# Designing a minibinder against an ATP synthase alpha subunit C-terminal domain

The target is an ATP synthase alpha subunit C-terminal domain-containing protein from leotiomyceta.

Target sequence: MAVSDMVPLIFAGVNGLLDTIPVNKILSWEADLLAHLKSSHPEIQQTIEKEGQVSKETEAKLKETIVAFNKSFSA

Starting binder: GEEEKEREVERRVARLALSSVLFSQRAAQLAKNDPSIAEALFSEAVERFERAAEEIERLAAEVGGKSPLVRWFVRLFPKGHRNFLRFVARFR

The two are predicted to dock like this:
Amino acid sequence: MAVSDMVPLIFAGVNGLLDTIPVNKILSWEADLLAHLKSSHPEIQQTIEKEGQVSKETEAKLKETIVAFNKSFSA
Amino acid sequence: GEEEKEREVERRVARLALSSVLFSQRAAQLAKNDPSIAEALFSEAVERFERAAEEIERLAAEVGGKSPLVRWFVRLFPKGHRNFLRFVARFR
């Protein structure tokens, strides 16, 4: 698992974005989120890899993307 | 070289942070389902966060502030710890 894969997962956990996800679905949530980022929002991880940082802009986009993803994952 | 060391430190820091965050999330859910084990789970989760924080700081020192990703983790990780402690306080 690359650092750019772990960043979204850590960010979600620290910011309470996993609070609505049942513990027995967290592994599938991880896989589905990472697949969603790679297919629909590849620029997020690509920017992290290219810049070697997580800018405020990238954090905001990451939060927005995870919040939207969680709505479809939990619905 | 030094770039390779920085990348390795980034990976190790990320893994420590992720492991702690996921354990805490799991502990919170399991405690809700079975309150009789809540105190043991919370104690272990807090200890894991504290140990991870110490190791993350040690690893951050190894790269001397040269990795913006490591600095980002160092800023972010205490927030997760504080949020978990607030959850524990409300649970009790």
């Amino acid at each position: 698992m690359a650092v750019s894969d772990m960043v979204p997962l850590i960010f979600a956990g620290v910011n309470g974005l996993l609070d609505t996800i049942p513990v027995n679905k967290i592994l599938s949530w991880e896989a589905d989120l990472l697949a969603h980022l790679k297919s629909s929002h590849p620029e997020i991880q690509q920017t992290i890899e290219k810049e070697g940082q997580v800018s405020k802009e990238t954090e905001a986009k990451l939060k927005e993307t995870i919040v939207a993803f969680n709505k479809s994952f939990s619905a | 070289g030094e770039e390779e060391k920085e990348r390795e430190v980034e990976r190790r820091v990320a893994r420590l942070a992720l492991s702690s965050v996921l354990f805490s999330q799991r502990a919170a859910q399991l405690a809700k389902n079975d309150p009789s084990i809540a105190e043991a789970l919370f104690s272990e989760a807090v200890e894991r966060f504290e140990r991870a924080a110490e190791e993350i700081e040690r690893l951050a020192a190894e790269v001397g502030g040269k990795s913006p990703l490591v600095r980002w983790f160092v800023r972010l990780f205490p927030k997760g710890h504080r949020n978990f402690l607030r959850f524990v306080a409300r649970f009790r």

All structures and changes in binding described here are computational predictions, unconfirmed by measurement.

## Helices 1 and 3 at the interface

The first variant combines R11A and P68L in the binder and scores about level with the starting design, which is kept. In helix 1, R11 rests against the target's V3, whereas alanine only grazes target V3 and M6. In helix 3, leucine takes over proline's contact with target Q53. Neither original side chain appears essential, although opposing effects could cancel.

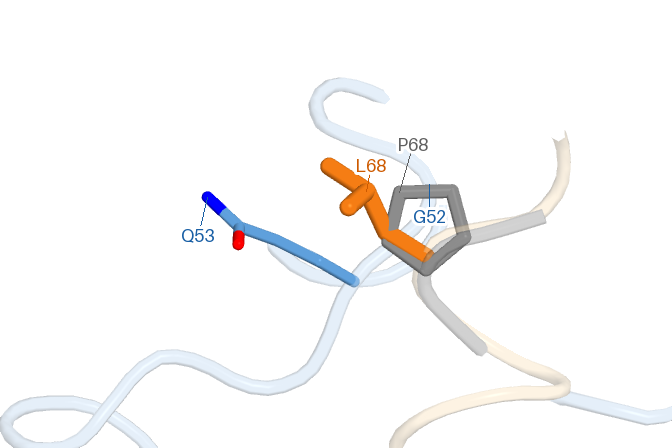
P68L beside target G52 and Q53, with the old side chain gray, the new one orange and target residues blue. Here and below, any dashes link polar atoms that lie close in one sampled model; the text follows the consensus of the predictions, so the two can differ.

Pairing L22W with L69R puts the variant far behind in the prediction. No reliable bound arrangement emerges, so there are no new contacts to read. The original L22 hardly reaches the target, while L69 lies against target G52 and Q53. A bulky ring or a long, charged side chain might disrupt the fit, but the pair cannot tell us which.

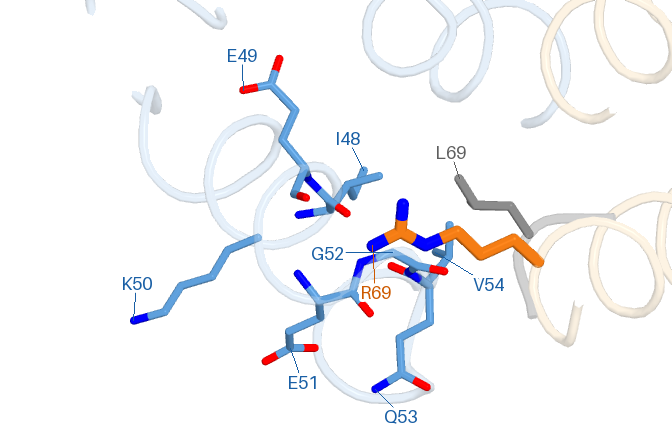
L69R near target I48 and E49 through V54, with the variant overlaid on the earlier design's pose.

With L18A and Q29V, the binder scores below the starting design. Its L18 covers the target's M6, L9 and I10, and alanine retains only I10. Its Q29 hydrogen-bonds to the backbone of target I21 and touches P22 and V23, while valine keeps only V23. Both swaps shorten the binder's reach, and either could account for the decline.

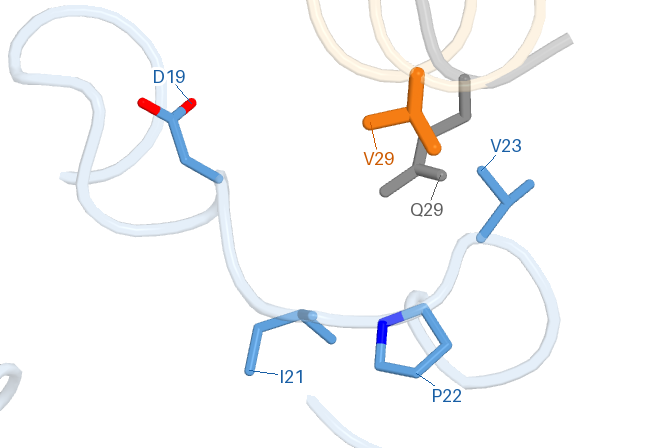
Q29V with target D19, I21, P22 and V23.

N83W, in helix 3, comes out behind in the prediction. Asparagine hydrogen-bonds to the backbone of target V14, whereas tryptophan loses that bond and leans on target G16 and D19. Even with a new salt bridge between binder R75 and target E59, the trade is unfavorable, suggesting that a small polar group suits this spot better than a large ring.

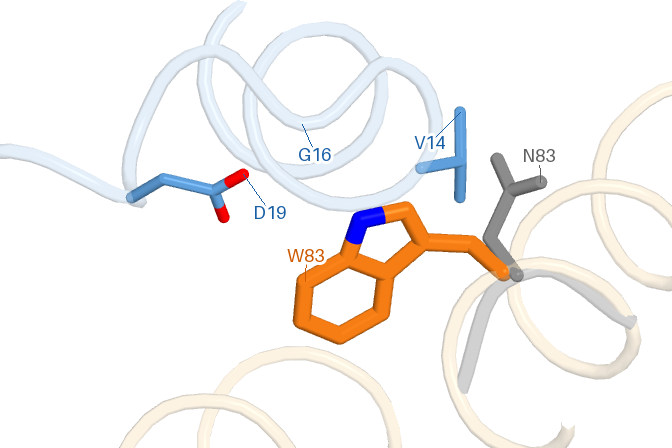
N83W with target V14, G16 and D19.

The variant carrying R11S and L69F scores far below the start. Serine, like alanine, only skims target V3 and M6. Phenylalanine keeps leucine's contacts with target G52 and Q53 and adds V3, I48 and V54, while binder A14 loses V3. Since shortening R11 was tolerated earlier, crowding by the ring is a plausible cause, though it is not isolated. More contacts need not mean a better fit.

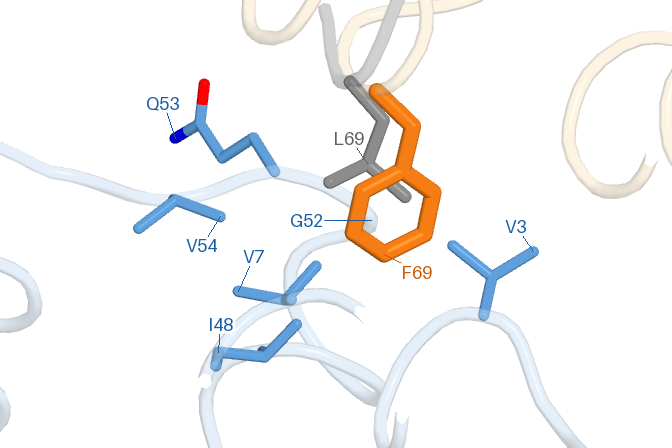
L69F among target V3, V7, I48, G52, Q53 and V54.

## Around the target's N-terminal helix

A14V alone leaves the binder far behind in the prediction. Valine touches the same target residues as alanine, V3 and M6, but binder R11, R26 and P68 lose their hold on target V3, V23 and Q53, respectively. Such scattered losses suggest that the branched side chain acts as a wedge where the helices need to approach closely.

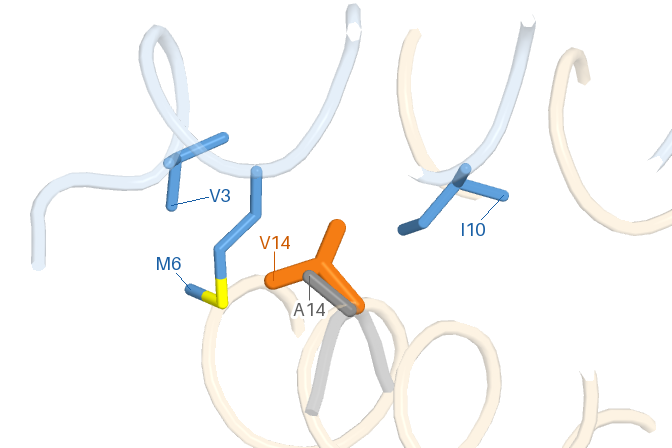
A14V against target V3, M6 and I10.

Next comes E10V, which scores far below the starting design and yields no dependable model of the complex. The binder's E10 only brushes target V3, so its contacts do not explain the result. Glutamate may instead support helix 1, since it favors helices more than valine does and is more comfortable in water.

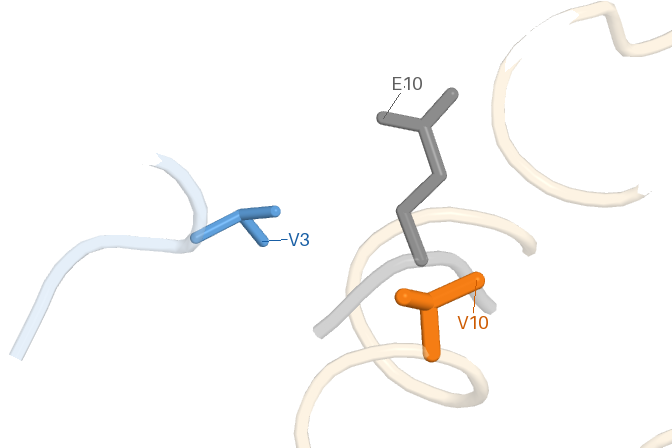
E10V near target V3, with the variant superimposed on the earlier design's pose.

Together, A17P and W72F fall far behind in the prediction, and the binder's placement becomes uncertain. A17 originally touches target I10, and proline there would interrupt the backbone hydrogen bonding of helix 1. W72 lies against target V7, F11, V54 and E59 and hydrogen-bonds to E59, which phenylalanine's side chain cannot do. Either swap could be responsible.

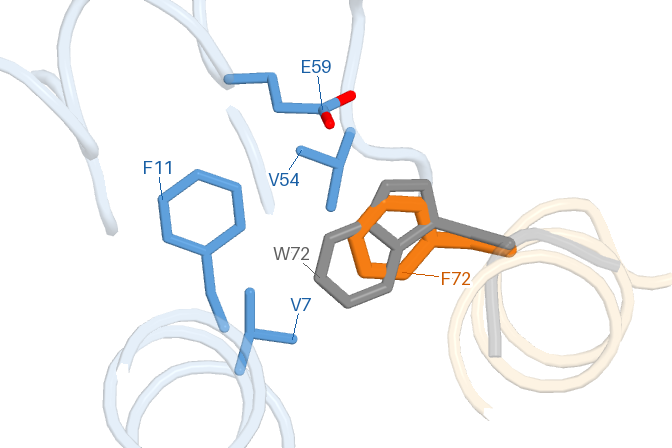
W72F with target V7, F11, V54 and E59.

R11L scores about the same as the starting design and is not carried forward. Leucine rests on target V3 just as arginine does. This contact seems to need only a nonpolar surface, with little role for the positive charge.

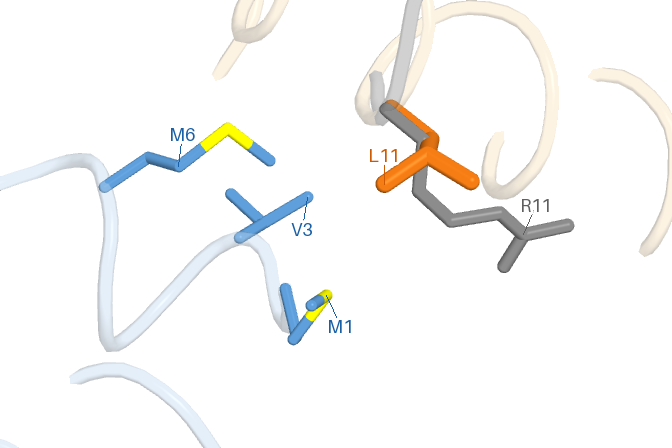
R11L beside target M1, V3 and M6.

On its own, L18F scores below the start. The ring preserves leucine's contacts with target M6, L9 and I10 and extends to M1, while binder Q29 loses target P22. The contacts give no clear cause, but this hydrophobic patch may match leucine's shape better than a rigid ring or the much smaller alanine.

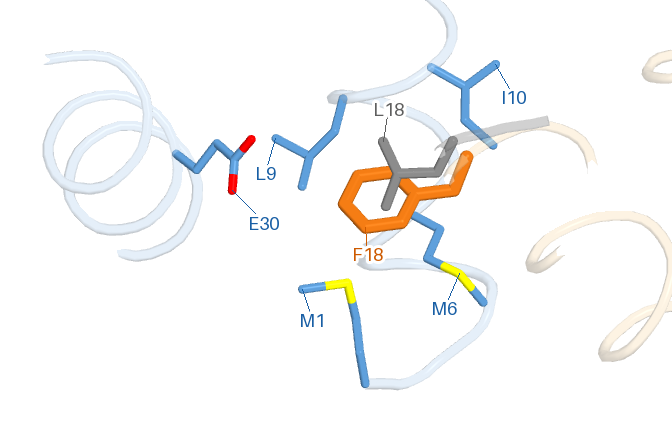
L18F with target M1, M6, L9, I10 and E30.

Combining E10F with N83W sends the variant far behind in the prediction, with no trustworthy binding position. Tryptophan again removes the asparagine that bonds to the backbone of target V14. Because N83W alone costs less, E10F probably adds to the damage. As with E10V, a hydrophobic residue seems a poor substitute for this glutamate.

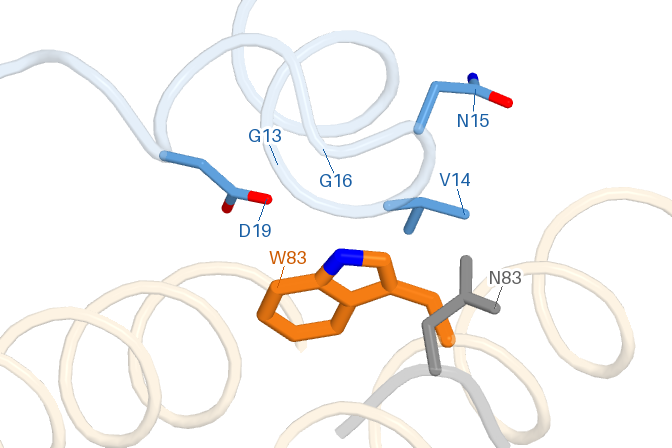
N83W near target G13, V14, N15, G16 and D19, with the variant placed on the earlier design's pose.

R15Q makes little difference to the predicted outcome, so the starting binder remains the best design so far. Both side chains lie against target M6. Their shared stretch of methylene groups probably supplies the contact, leaving the charge dispensable.

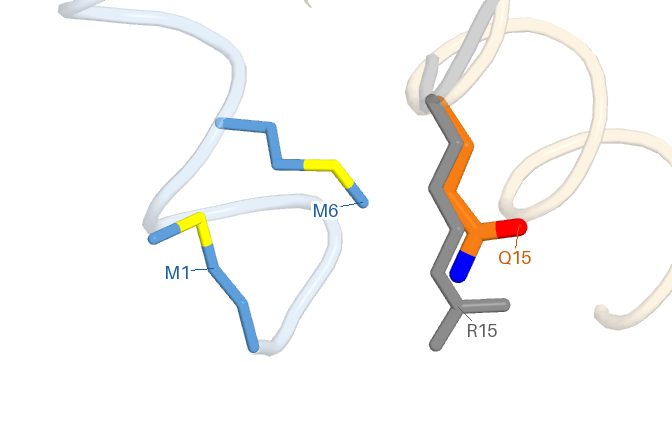
R15Q next to target M1 and M6.

## Around the target's V14 to V23 stretch

A variant with Q25K and Q29M scores roughly even with the start and is set aside. Binder Q25 hydrogen-bonds to target D19 and the backbone of target L18. Lysine still touches that leucine but replaces these bonds with a salt bridge to D19. Methionine gives up Q29's backbone bond to target I21 and nestles against I21, P22 and V23. The new interactions may simply offset those lost.

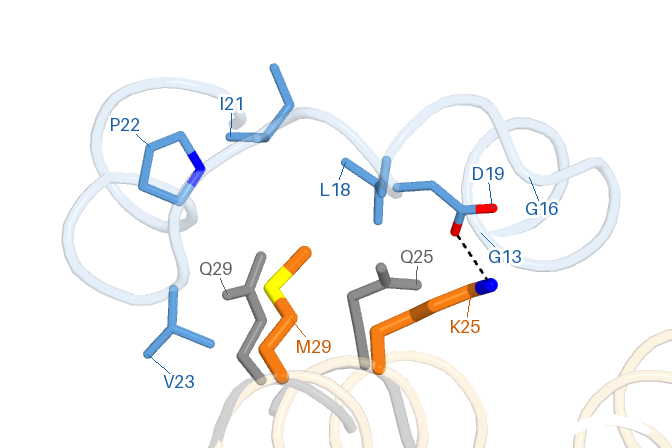
Q29M and Q25K with target G13, G16, L18, D19, I21, P22 and V23.

L76Q, in helix 3, comes out ahead in the prediction and becomes the best design so far. Leucine presses on target V14, whereas glutamine makes only glancing contact with V14, N15 and E59. Binder V21 now reaches target V14, although binder A14, A17 and W72 lose packing against target V3, I10 and E59, respectively. The contacts do not readily explain the gain. Glutamine may suit the polar neighbors or let the helices settle differently.

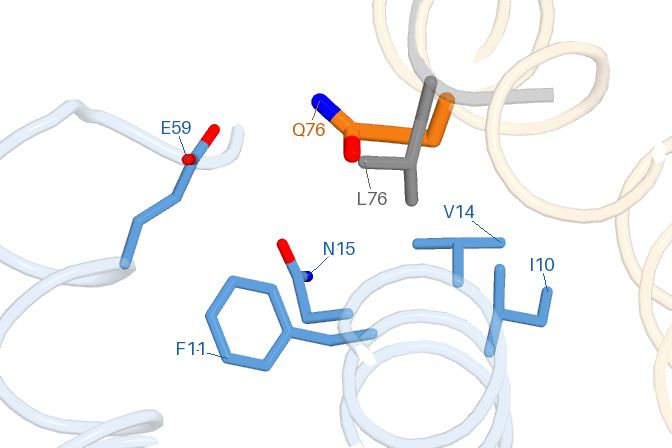
L76Q with target I10, F11, V14, N15 and E59.

Added to the L76Q design, L30F scores below it. Both leucine and phenylalanine touch target V23, so the ring finds no new partner. Several contacts form elsewhere, but binder V21 loses its recently gained contact with target V14. The extra bulk may shift helix 1 unfavorably.

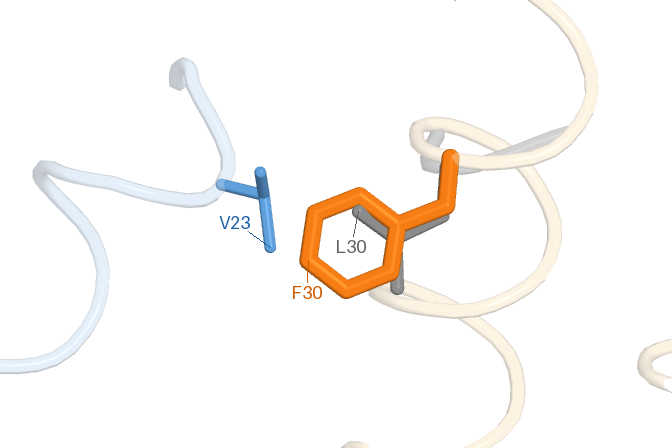
L30F beside target V23.

With L18A and L30I, the variant lands far behind the L76Q design in the prediction. Alanine keeps target M6 and I10 but loses L9, which binder L22 now touches. Isoleucine maintains the contact with target V23. Reduced coverage of the hydrophobic patch would fit the earlier L18A result, though a branched residue at position 30 may also contribute.

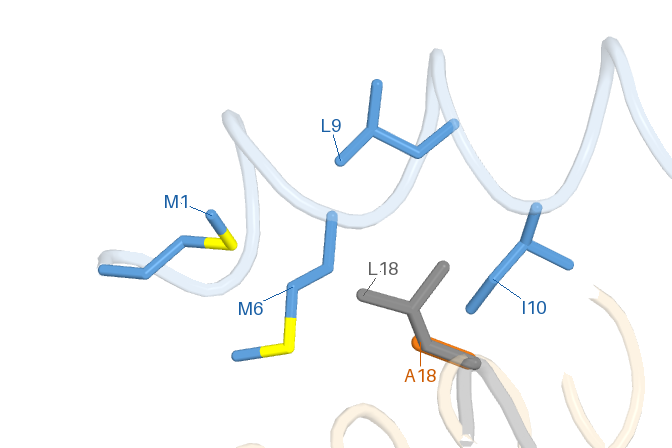
L18A with target M1, M6, L9 and I10.

R11H and Q25W together score above the L76Q design, and both swaps are kept. Histidine retains arginine's contact with target V3, adds M6 and hydrogen-bonds to the backbone of M1. In the L76Q design, Q25 touches target L18 and hydrogen-bonds to D19. Tryptophan gives up the D19 bond, bonds to the L18 backbone and spreads across target L18, I21, P22, V23 and I26. Binder Q29 also switches a backbone bond from target V23 to D19. A broad ring with a hydrogen-bond donor seems well matched to this largely nonpolar surface, but neither swap is tested alone.

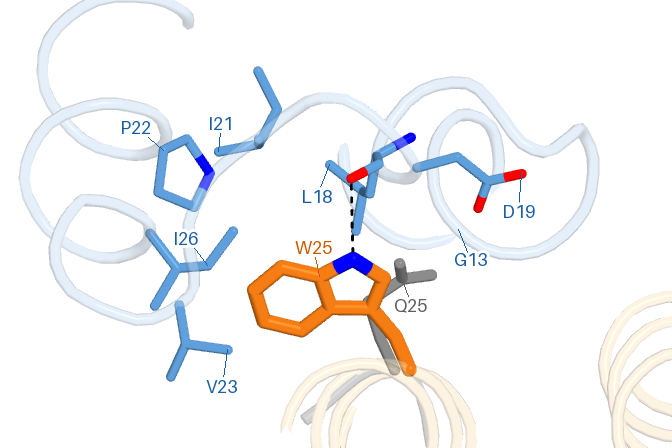
Q25W with target G13, L18, D19, I21, P22, V23 and I26.

## What the target wants from a binder

The best design overall carries R11H, Q25W and L76Q. It comes out far ahead of the start in the prediction, with a confidently modelled interface.

Final binder: GEEEKEREVEHRVARLALSSVLFSWRAAQLAKNDPSIAEALFSEAVERFERAAEEIERLAAEVGGKSPLVRWFVRQFPKGHRNFLRFVARFR

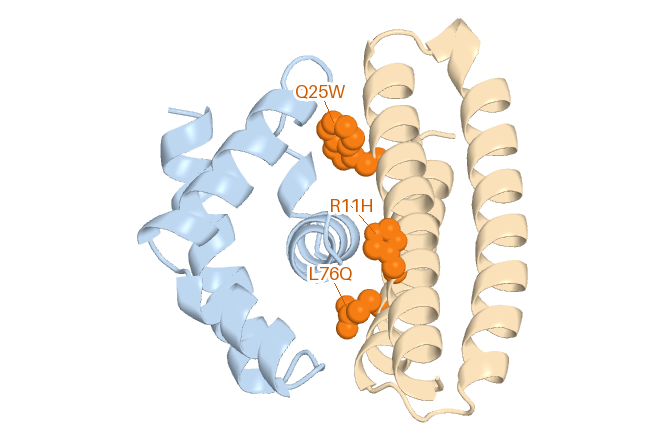
The whole final complex, with the target pale blue, the binder pale orange and side chains that differ from the start as orange spheres.

Along the binder's helix 1, the predictions favor a small alanine at 14 against target M6, leucine at 18 over target M6, L9 and I10, and leucine at 30 beside target V23. Binder V21 covers target G13 and V14, though it is never varied. H11 and W25 are favored as a pair, each combining ring packing with a hydrogen bond to the target's backbone. Positive charge appears optional at 11 and 15.

In helix 3, the modelled interface rests on L69 at the target's G52–Q53 loop and on the aromatic W72 and F73 over the patch around target V7, although their individual contributions are not isolated. Polar residues suit the region near target V14 and N15, with glutamine favored at 76 and the hydrogen bonds of K79 and N83 retained.

The predictions argue against extra bulk at binder positions 14, 18, 30 and 83, and against hydrophobic replacements for E10. Paired swaps also suggest caution about shrinking L18, enlarging L22 or L69, replacing W72 or putting proline into helix 1. Overall, they favor a close match in shape, with hydrogen bonds to the target's exposed backbone, over simply adding contacts.